# A minibinder for mitochondrial Cx9C motif-containing protein 4

The binder covered a surface of helices and adjoining loops, where nonpolar side chains lay among polar and charged ones. This surface belongs to mitochondrial Cx9C motif-containing protein 4 from leotiomyceta. All structures and binding outcomes here were computed, and none was measured.

Target sequence: MVSRANTSAWNAADSPQGVKDDLKTDPPCHSRACAIQDCLQKSNYSEDKCRSQVDALYECCNEFYKQNGDSASTVSCPKVSLLRLKMKQRAQGL

Starting minibinder, 70 residues: SEEERKRIIKEAAEAAKREIDELLRRGKLTRESAEETVRRYMRRYRRYLKGEDKRTFKVIKATALLMVDQ

At the start, binder helix 3 lay across target A33, C34, I36, Q37 and V54, with its R55 forming a salt bridge to target D38. Binder helix 1 reached the target's loops at D26, V75, C77 and K79. Every swap below was made in the binder.

## 1. V59S and M67E

Together, V59S and M67E were predicted to improve binding. Both lay in helix 3. The smaller serine kept valine's contacts with target A33 and C34, while glutamate stayed against target L82 but lost methionine's contact with P78. These contacts did not explain the gain. The variant became the running best.

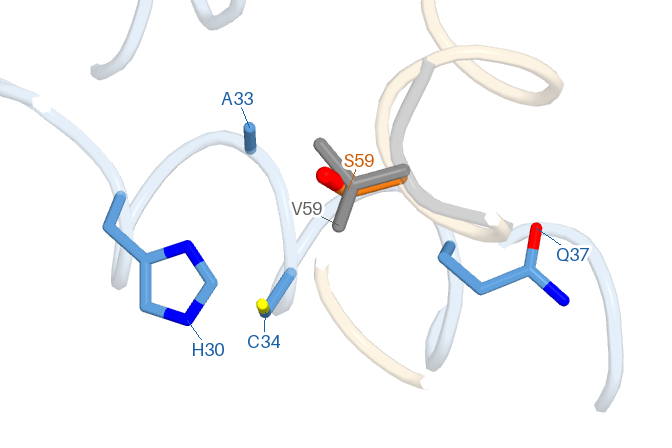
V59S beside target H30, A33, C34 and Q37, with the old side chain gray, the new one orange and target residues blue. Only one of the repeated predictions is pictured each time, with dashes for its possible hydrogen bonds; the discussion ignores those that don't recur across predictions.

## 2. T56D and T63I

With T56D and T63I, computed binding went down sharply. Both helix 3 threonines had only grazed the target, T56 at H30 and V75, and T63 at A33, L57, V75 and S76. The variant could not be placed reliably on the target. Burying a charge at 56 or adding bulk at 63 may have been costly, and neither swap was kept.

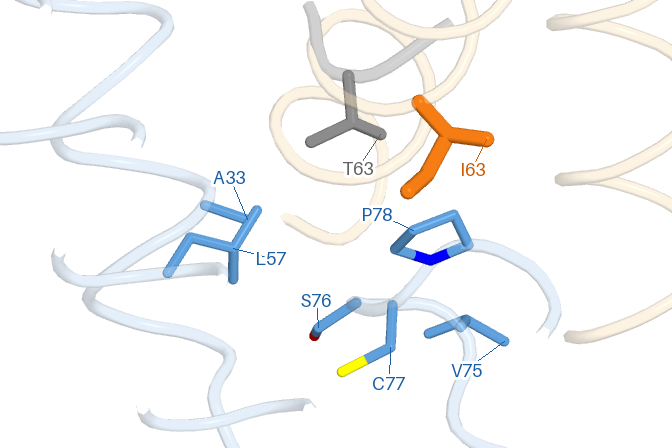
T63I among target A33, L57, V75, S76 and P78.

## 3. R25E and T56V

Predicted affinity increased with R25E and T56V. In helix 1, R25 had lacked a stable partner, whereas glutamate formed a salt bridge with target K79. Valine, which has a methyl in place of threonine's hydroxyl, settled against target H30. Either the charge pairing or the nonpolar packing could have helped, and both swaps entered the running best.

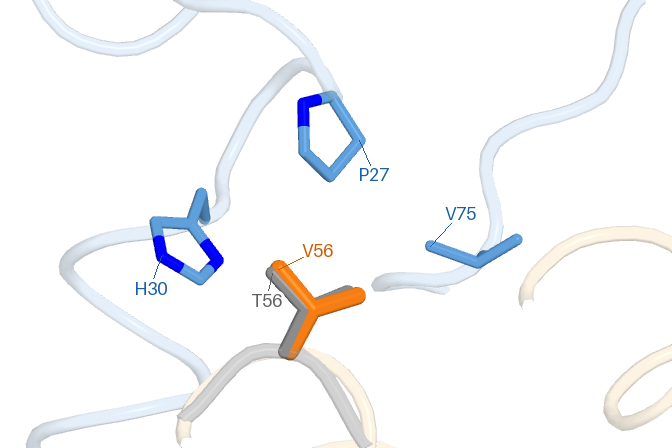
T56V near target P27, H30 and V75.

## 4. T63V and A64G

The variant carrying T63V and A64G was expected to be a weaker binder. Valine kept threonine's contact with target A33 and added L57 and P78, and binder R31 reached target Y45. Position 64 stayed off the interface. Glycine tends to destabilize helices, which may have outweighed the added packing. The pair was dropped.

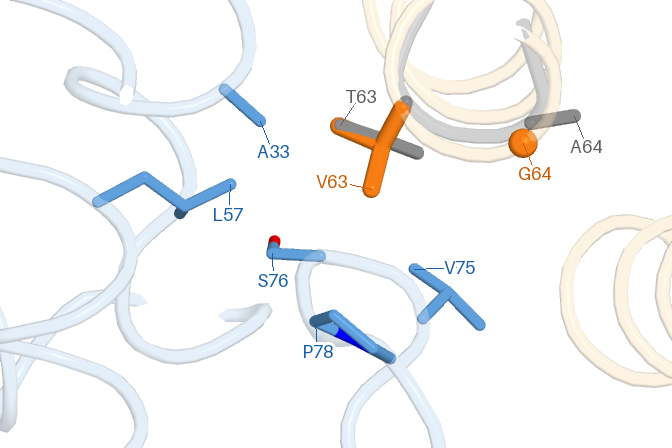
T63V and A64G with target A33, L57 and P78.

## 5. D21E and K61M

D21E and K61M were predicted to impair binding. The longer acid at 21 still lay against target K79, neither residue at 61 engaged the target, and binder K17 gained a hydrogen bond to the backbone of target V75. Nothing in these contacts accounted for the decline. The running best stood.

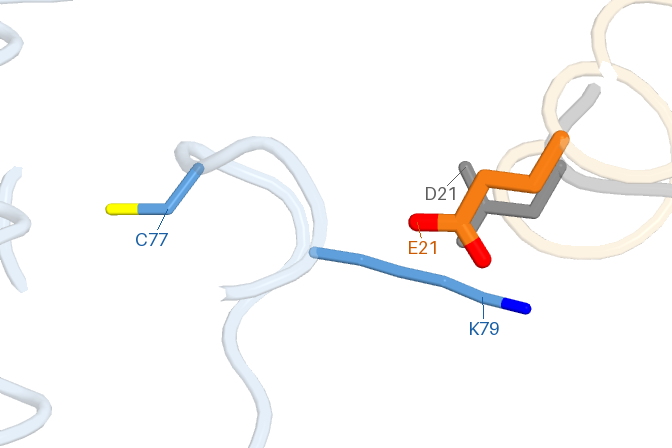
D21E next to target C77 and K79.

## 6. K10N, E52Y and L66S

Combining K10N, E52Y and L66S greatly decreased predicted affinity. Binder K10 lost its salt bridge to target D26, and E52 its hydrogen bond to target H30. At 66, serine kept target V54 but gave up leucine's contacts with I36 and E47. New hydrogen bonds, from S66 to target Y58 and from binder T63 to the backbone of target S76, apparently did not compensate. None of the swaps was retained.

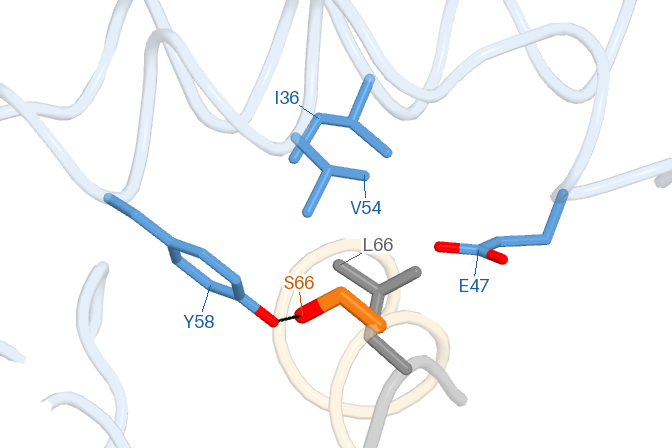
L66S among target I36, E47, V54 and Y58.

## 7. R55F, K58G and T63I

Computed binding fell steeply with R55F, K58G and T63I. Phenylalanine could not replace arginine's salt bridge to target D38, and glycine removed the side chain that had rested on target Q37. Isoleucine added target L57, but binder S59 lost target C34. The missing charge pair and a more flexible helix were plausible causes, and the variant was set aside.

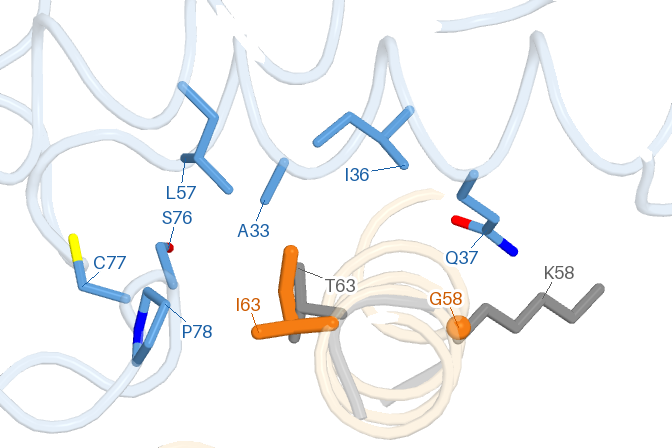
T63I and K58G with target A33, I36, Q37 and L57.

## 8. K10R and V56D

K10R with V56D was predicted to diminish binding greatly. K10 had paired with target D26 and V56 had leaned on target H30, but no dependable model of the new complex emerged. Arginine preserved the charge at 10, and aspartate at 56 had also accompanied the large loss in variant 2, so V56D was the likelier cause. The running best was unchanged.

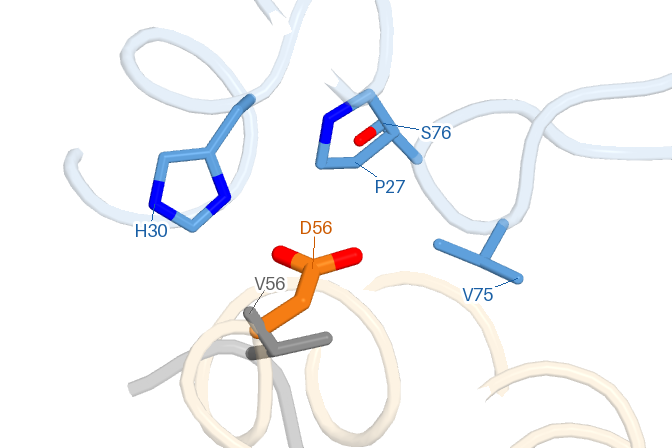
V56D near target P27, H30, V75 and S76.

## 9. K17L and L66H

A much weaker binder was expected from K17L and L66H. K17 had lain along target V75 and donated a hydrogen bond to the C77 backbone, which a leucine side chain cannot do. Histidine put a polar ring where L66 had met nonpolar target I36 and V54. Either change could have hurt, but the variant's placement was too uncertain to tell. Both were dropped.

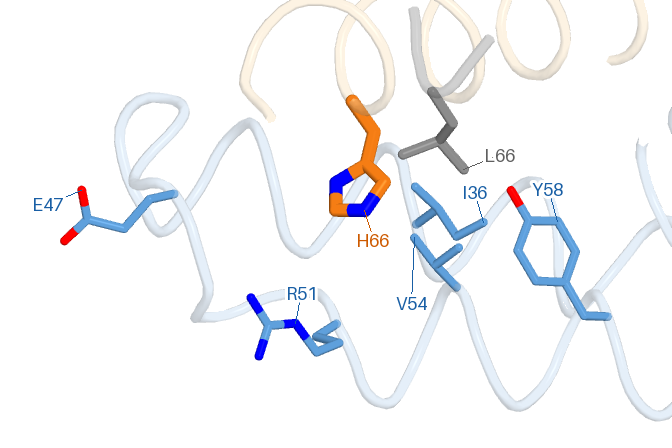
L66H among target I36, E47, R51, V54 and Y58.

## 10. A16L, R55Y and S59V

Predicted affinity decreased sharply with A16L, R55Y and S59V. Position 16 remained away from the target. Tyrosine hydrogen-bonded to target D38 in place of the salt bridge, and valine added target Q37. However, the binder shifted, separating its V56, A62 and L66 from target H30, Q37 and V54, respectively. The local gains seemed to come at the expense of the overall fit, and the swaps were discarded.

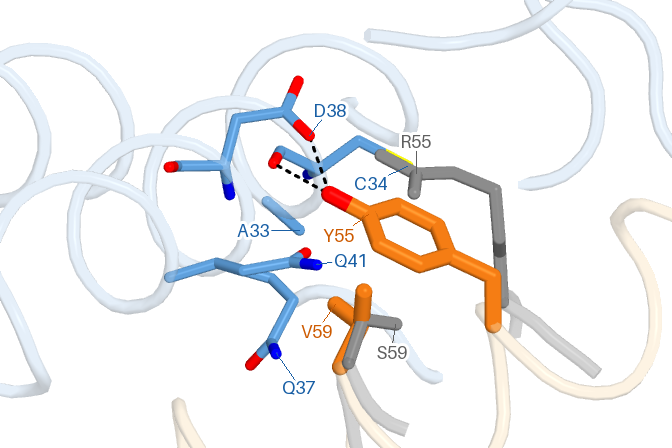
R55Y and S59V by target A33, C34, Q37 and D38, with the old binder overlaid on the new pose.

## 11. K10D, A62K and L65K

K10D, A62K and L65K were predicted to impair binding severely. Aspartate placed a negative charge near target D26, although binder K6 took over the salt bridge. Lysine at 62 only skimmed target Q37, where alanine had fitted closely, and lysine at 65 lost leucine's contact with target Y45. Binder S59 and L66 also lost target C34 and V54, respectively. Repulsion and looser packing probably both contributed, and the running best stood.

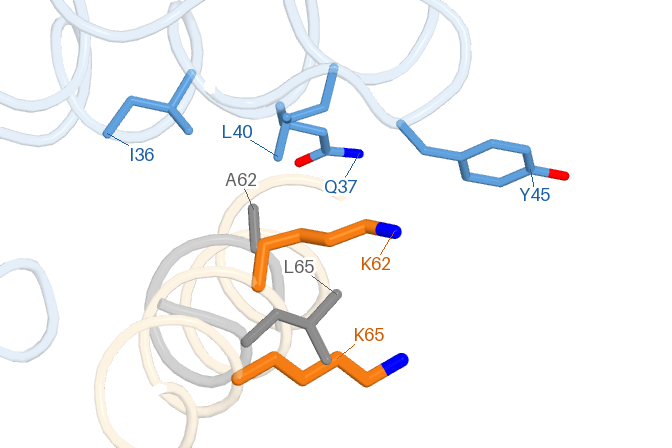
A62K and L65K beside target I36, Q37, L40 and Y45.

## 12. L24R, K58L and K61R

Computed binding went up with L24R, K58L and K61R. The long arginine at 24 rested on target L82, which leucine had scarcely reached. L58 kept the contact with target Q37, R61 brushed target Q37 and Y45, and binder V56 gained target P27. Broader packing may explain the improvement, though no swap could be credited alone. All three joined the running best.

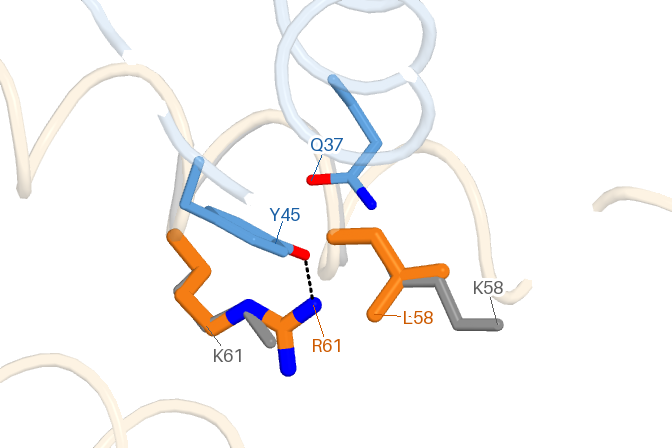
K58L and K61R near target Q37 and Y45.

## 13. K17R, L58D and T63I

K17R, L58D and T63I were predicted to diminish binding. Arginine kept target V75 but lost the hydrogen bond to the C77 backbone. Aspartate still met target Q37, and isoleucine nestled against target A33, I36 and L57. Meanwhile, binder K10, V56 and L66 lost packing with target D26, P27 and V54, respectively. Extra bulk at 63 may have unsettled the rest of the interface. The swaps were not kept.

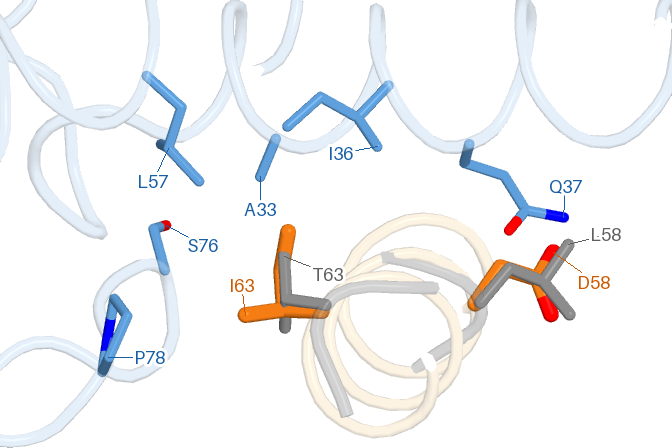
T63I and L58D with target A33, I36, Q37 and L57.

## 14. K17I and L66Q

With K17I and L66Q, predicted affinity decreased greatly, and no trustworthy bound arrangement was found. As in variant 9, the swaps removed the amine that bonded to target C77 and made the side chain facing target I36 and V54 polar. Their effects again could not be separated, and the running best remained.

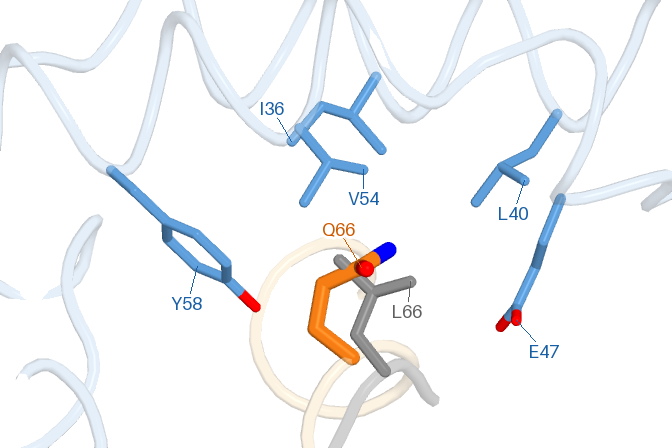
L66Q among target I36, L40, E47, V54 and Y58.

## 15. K17R, R24M and L58V

The variant with K17R, R24M and L58V was expected to bind more weakly. Methionine and valine preserved the contacts with target L82 and Q37, respectively. Arginine at 17 spread over target V75, C77 and P78 but again lacked lysine's backbone hydrogen bond, and binder V56 lost target P27. Those losses may have outweighed the added contact. The variant was dropped.

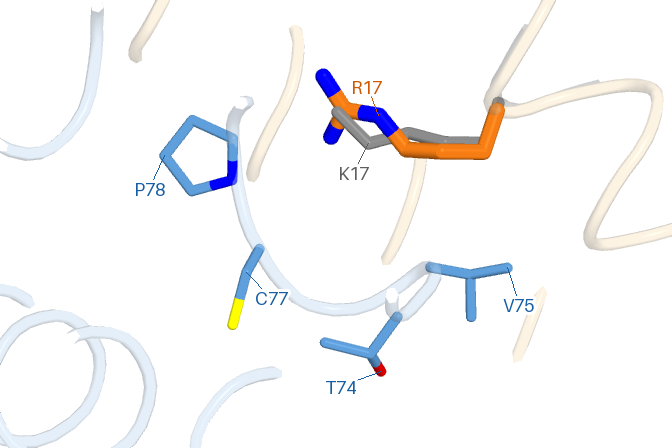
K17R beside target T74, V75, C77 and P78.

## 16. R24I and R55K

Computed binding went down with R24I and R55K. Isoleucine hardly reached target L82. Lysine kept the positive charge at 55 but lost the salt bridge to target D38 and only grazed H30 and C34, suggesting that arginine's reach and shape mattered. The backbone of binder L66 also lost a hydrogen bond to target K86. Neither swap was carried forward.

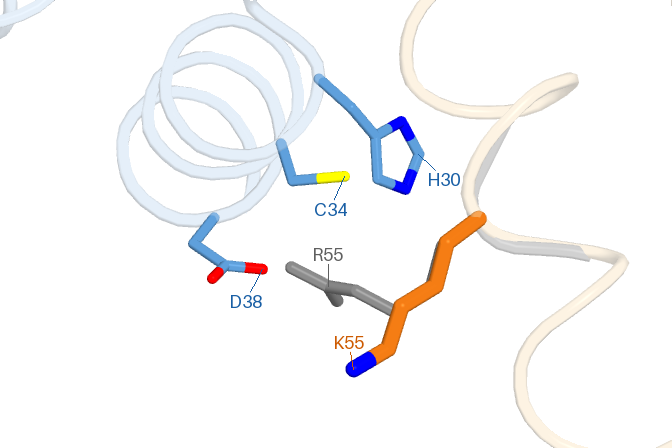
R55K near target H30, C34 and D38.

## 17. R55Q, R61M and Q70Y

R55Q, R61M and Q70Y were predicted to impair binding. Glutamine lost the salt bridge to target D38, and methionine lost arginine's light contact with target Q37 and Y45. At the binder's C terminus, where Q70 now had no stable partner, tyrosine lay against target K86 and hydrogen-bonded to Q89. This apparently did not offset the losses, and the running best stood.

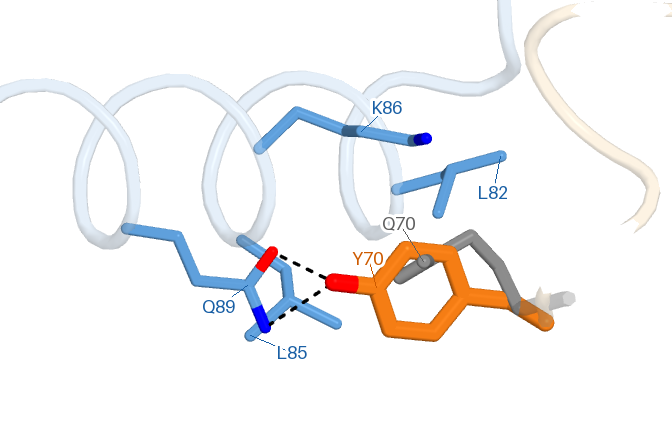
Q70Y with target L82, L85, K86 and Q89.

## The final design and what the target favors

The best design overall was variant 12, which carried L24R, R25E, T56V, K58L, S59 in place of valine, K61R and M67E. It was predicted to bind far more strongly than the starting design, and its interface was modelled with confidence.

Final sequence: SEEERKRIIKEAAEAAKREIDELRERGKLTRESAEETVRRYMRRYRRYLKGEDKRVFLSIRATALLEVDQ

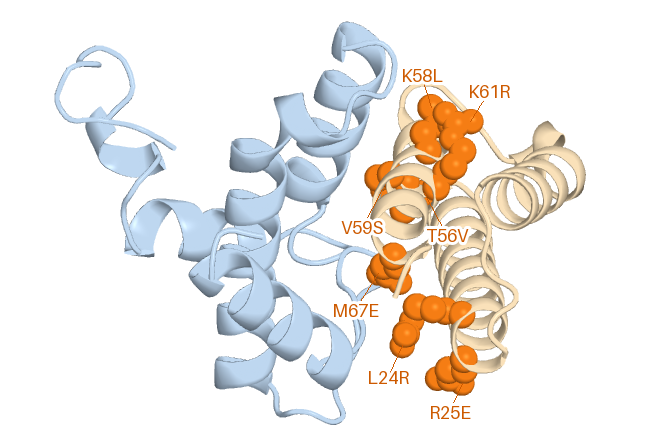
The final complex, with the target pale blue, the binder pale orange and side chains that differ from the start as orange spheres.

On binder helix 3, the predictions favored arginine at 55 to pair with target D38, followed by mostly nonpolar packing: valine at 56 on target P27 and H30, leucine at 58 and alanine at 62 on Q37, leucine at 65 on Y45, and leucine at 66 against I36, E47 and V54. Serine at 59 and threonine at 63 appeared to suit the surface around target A33, and E67 ultimately lay against target P78 and L82.

On helix 1, they favored long or charged side chains that complemented the target: lysine at 10 opposite target D26, lysine at 17 reaching the C77 backbone, arginine at 24 on L82, and glutamate at 25 opposite K79.

The predictions disfavored variants with aspartate at 56, a polar residue at 66, isoleucine at 63, glycine within helix 3, or any tested replacement of K10, K17 or R55. Because swaps always came in groups, these preferences are inferences. Across the variants, new local contacts did not appear to repay the loss of an established salt bridge or backbone hydrogen bond.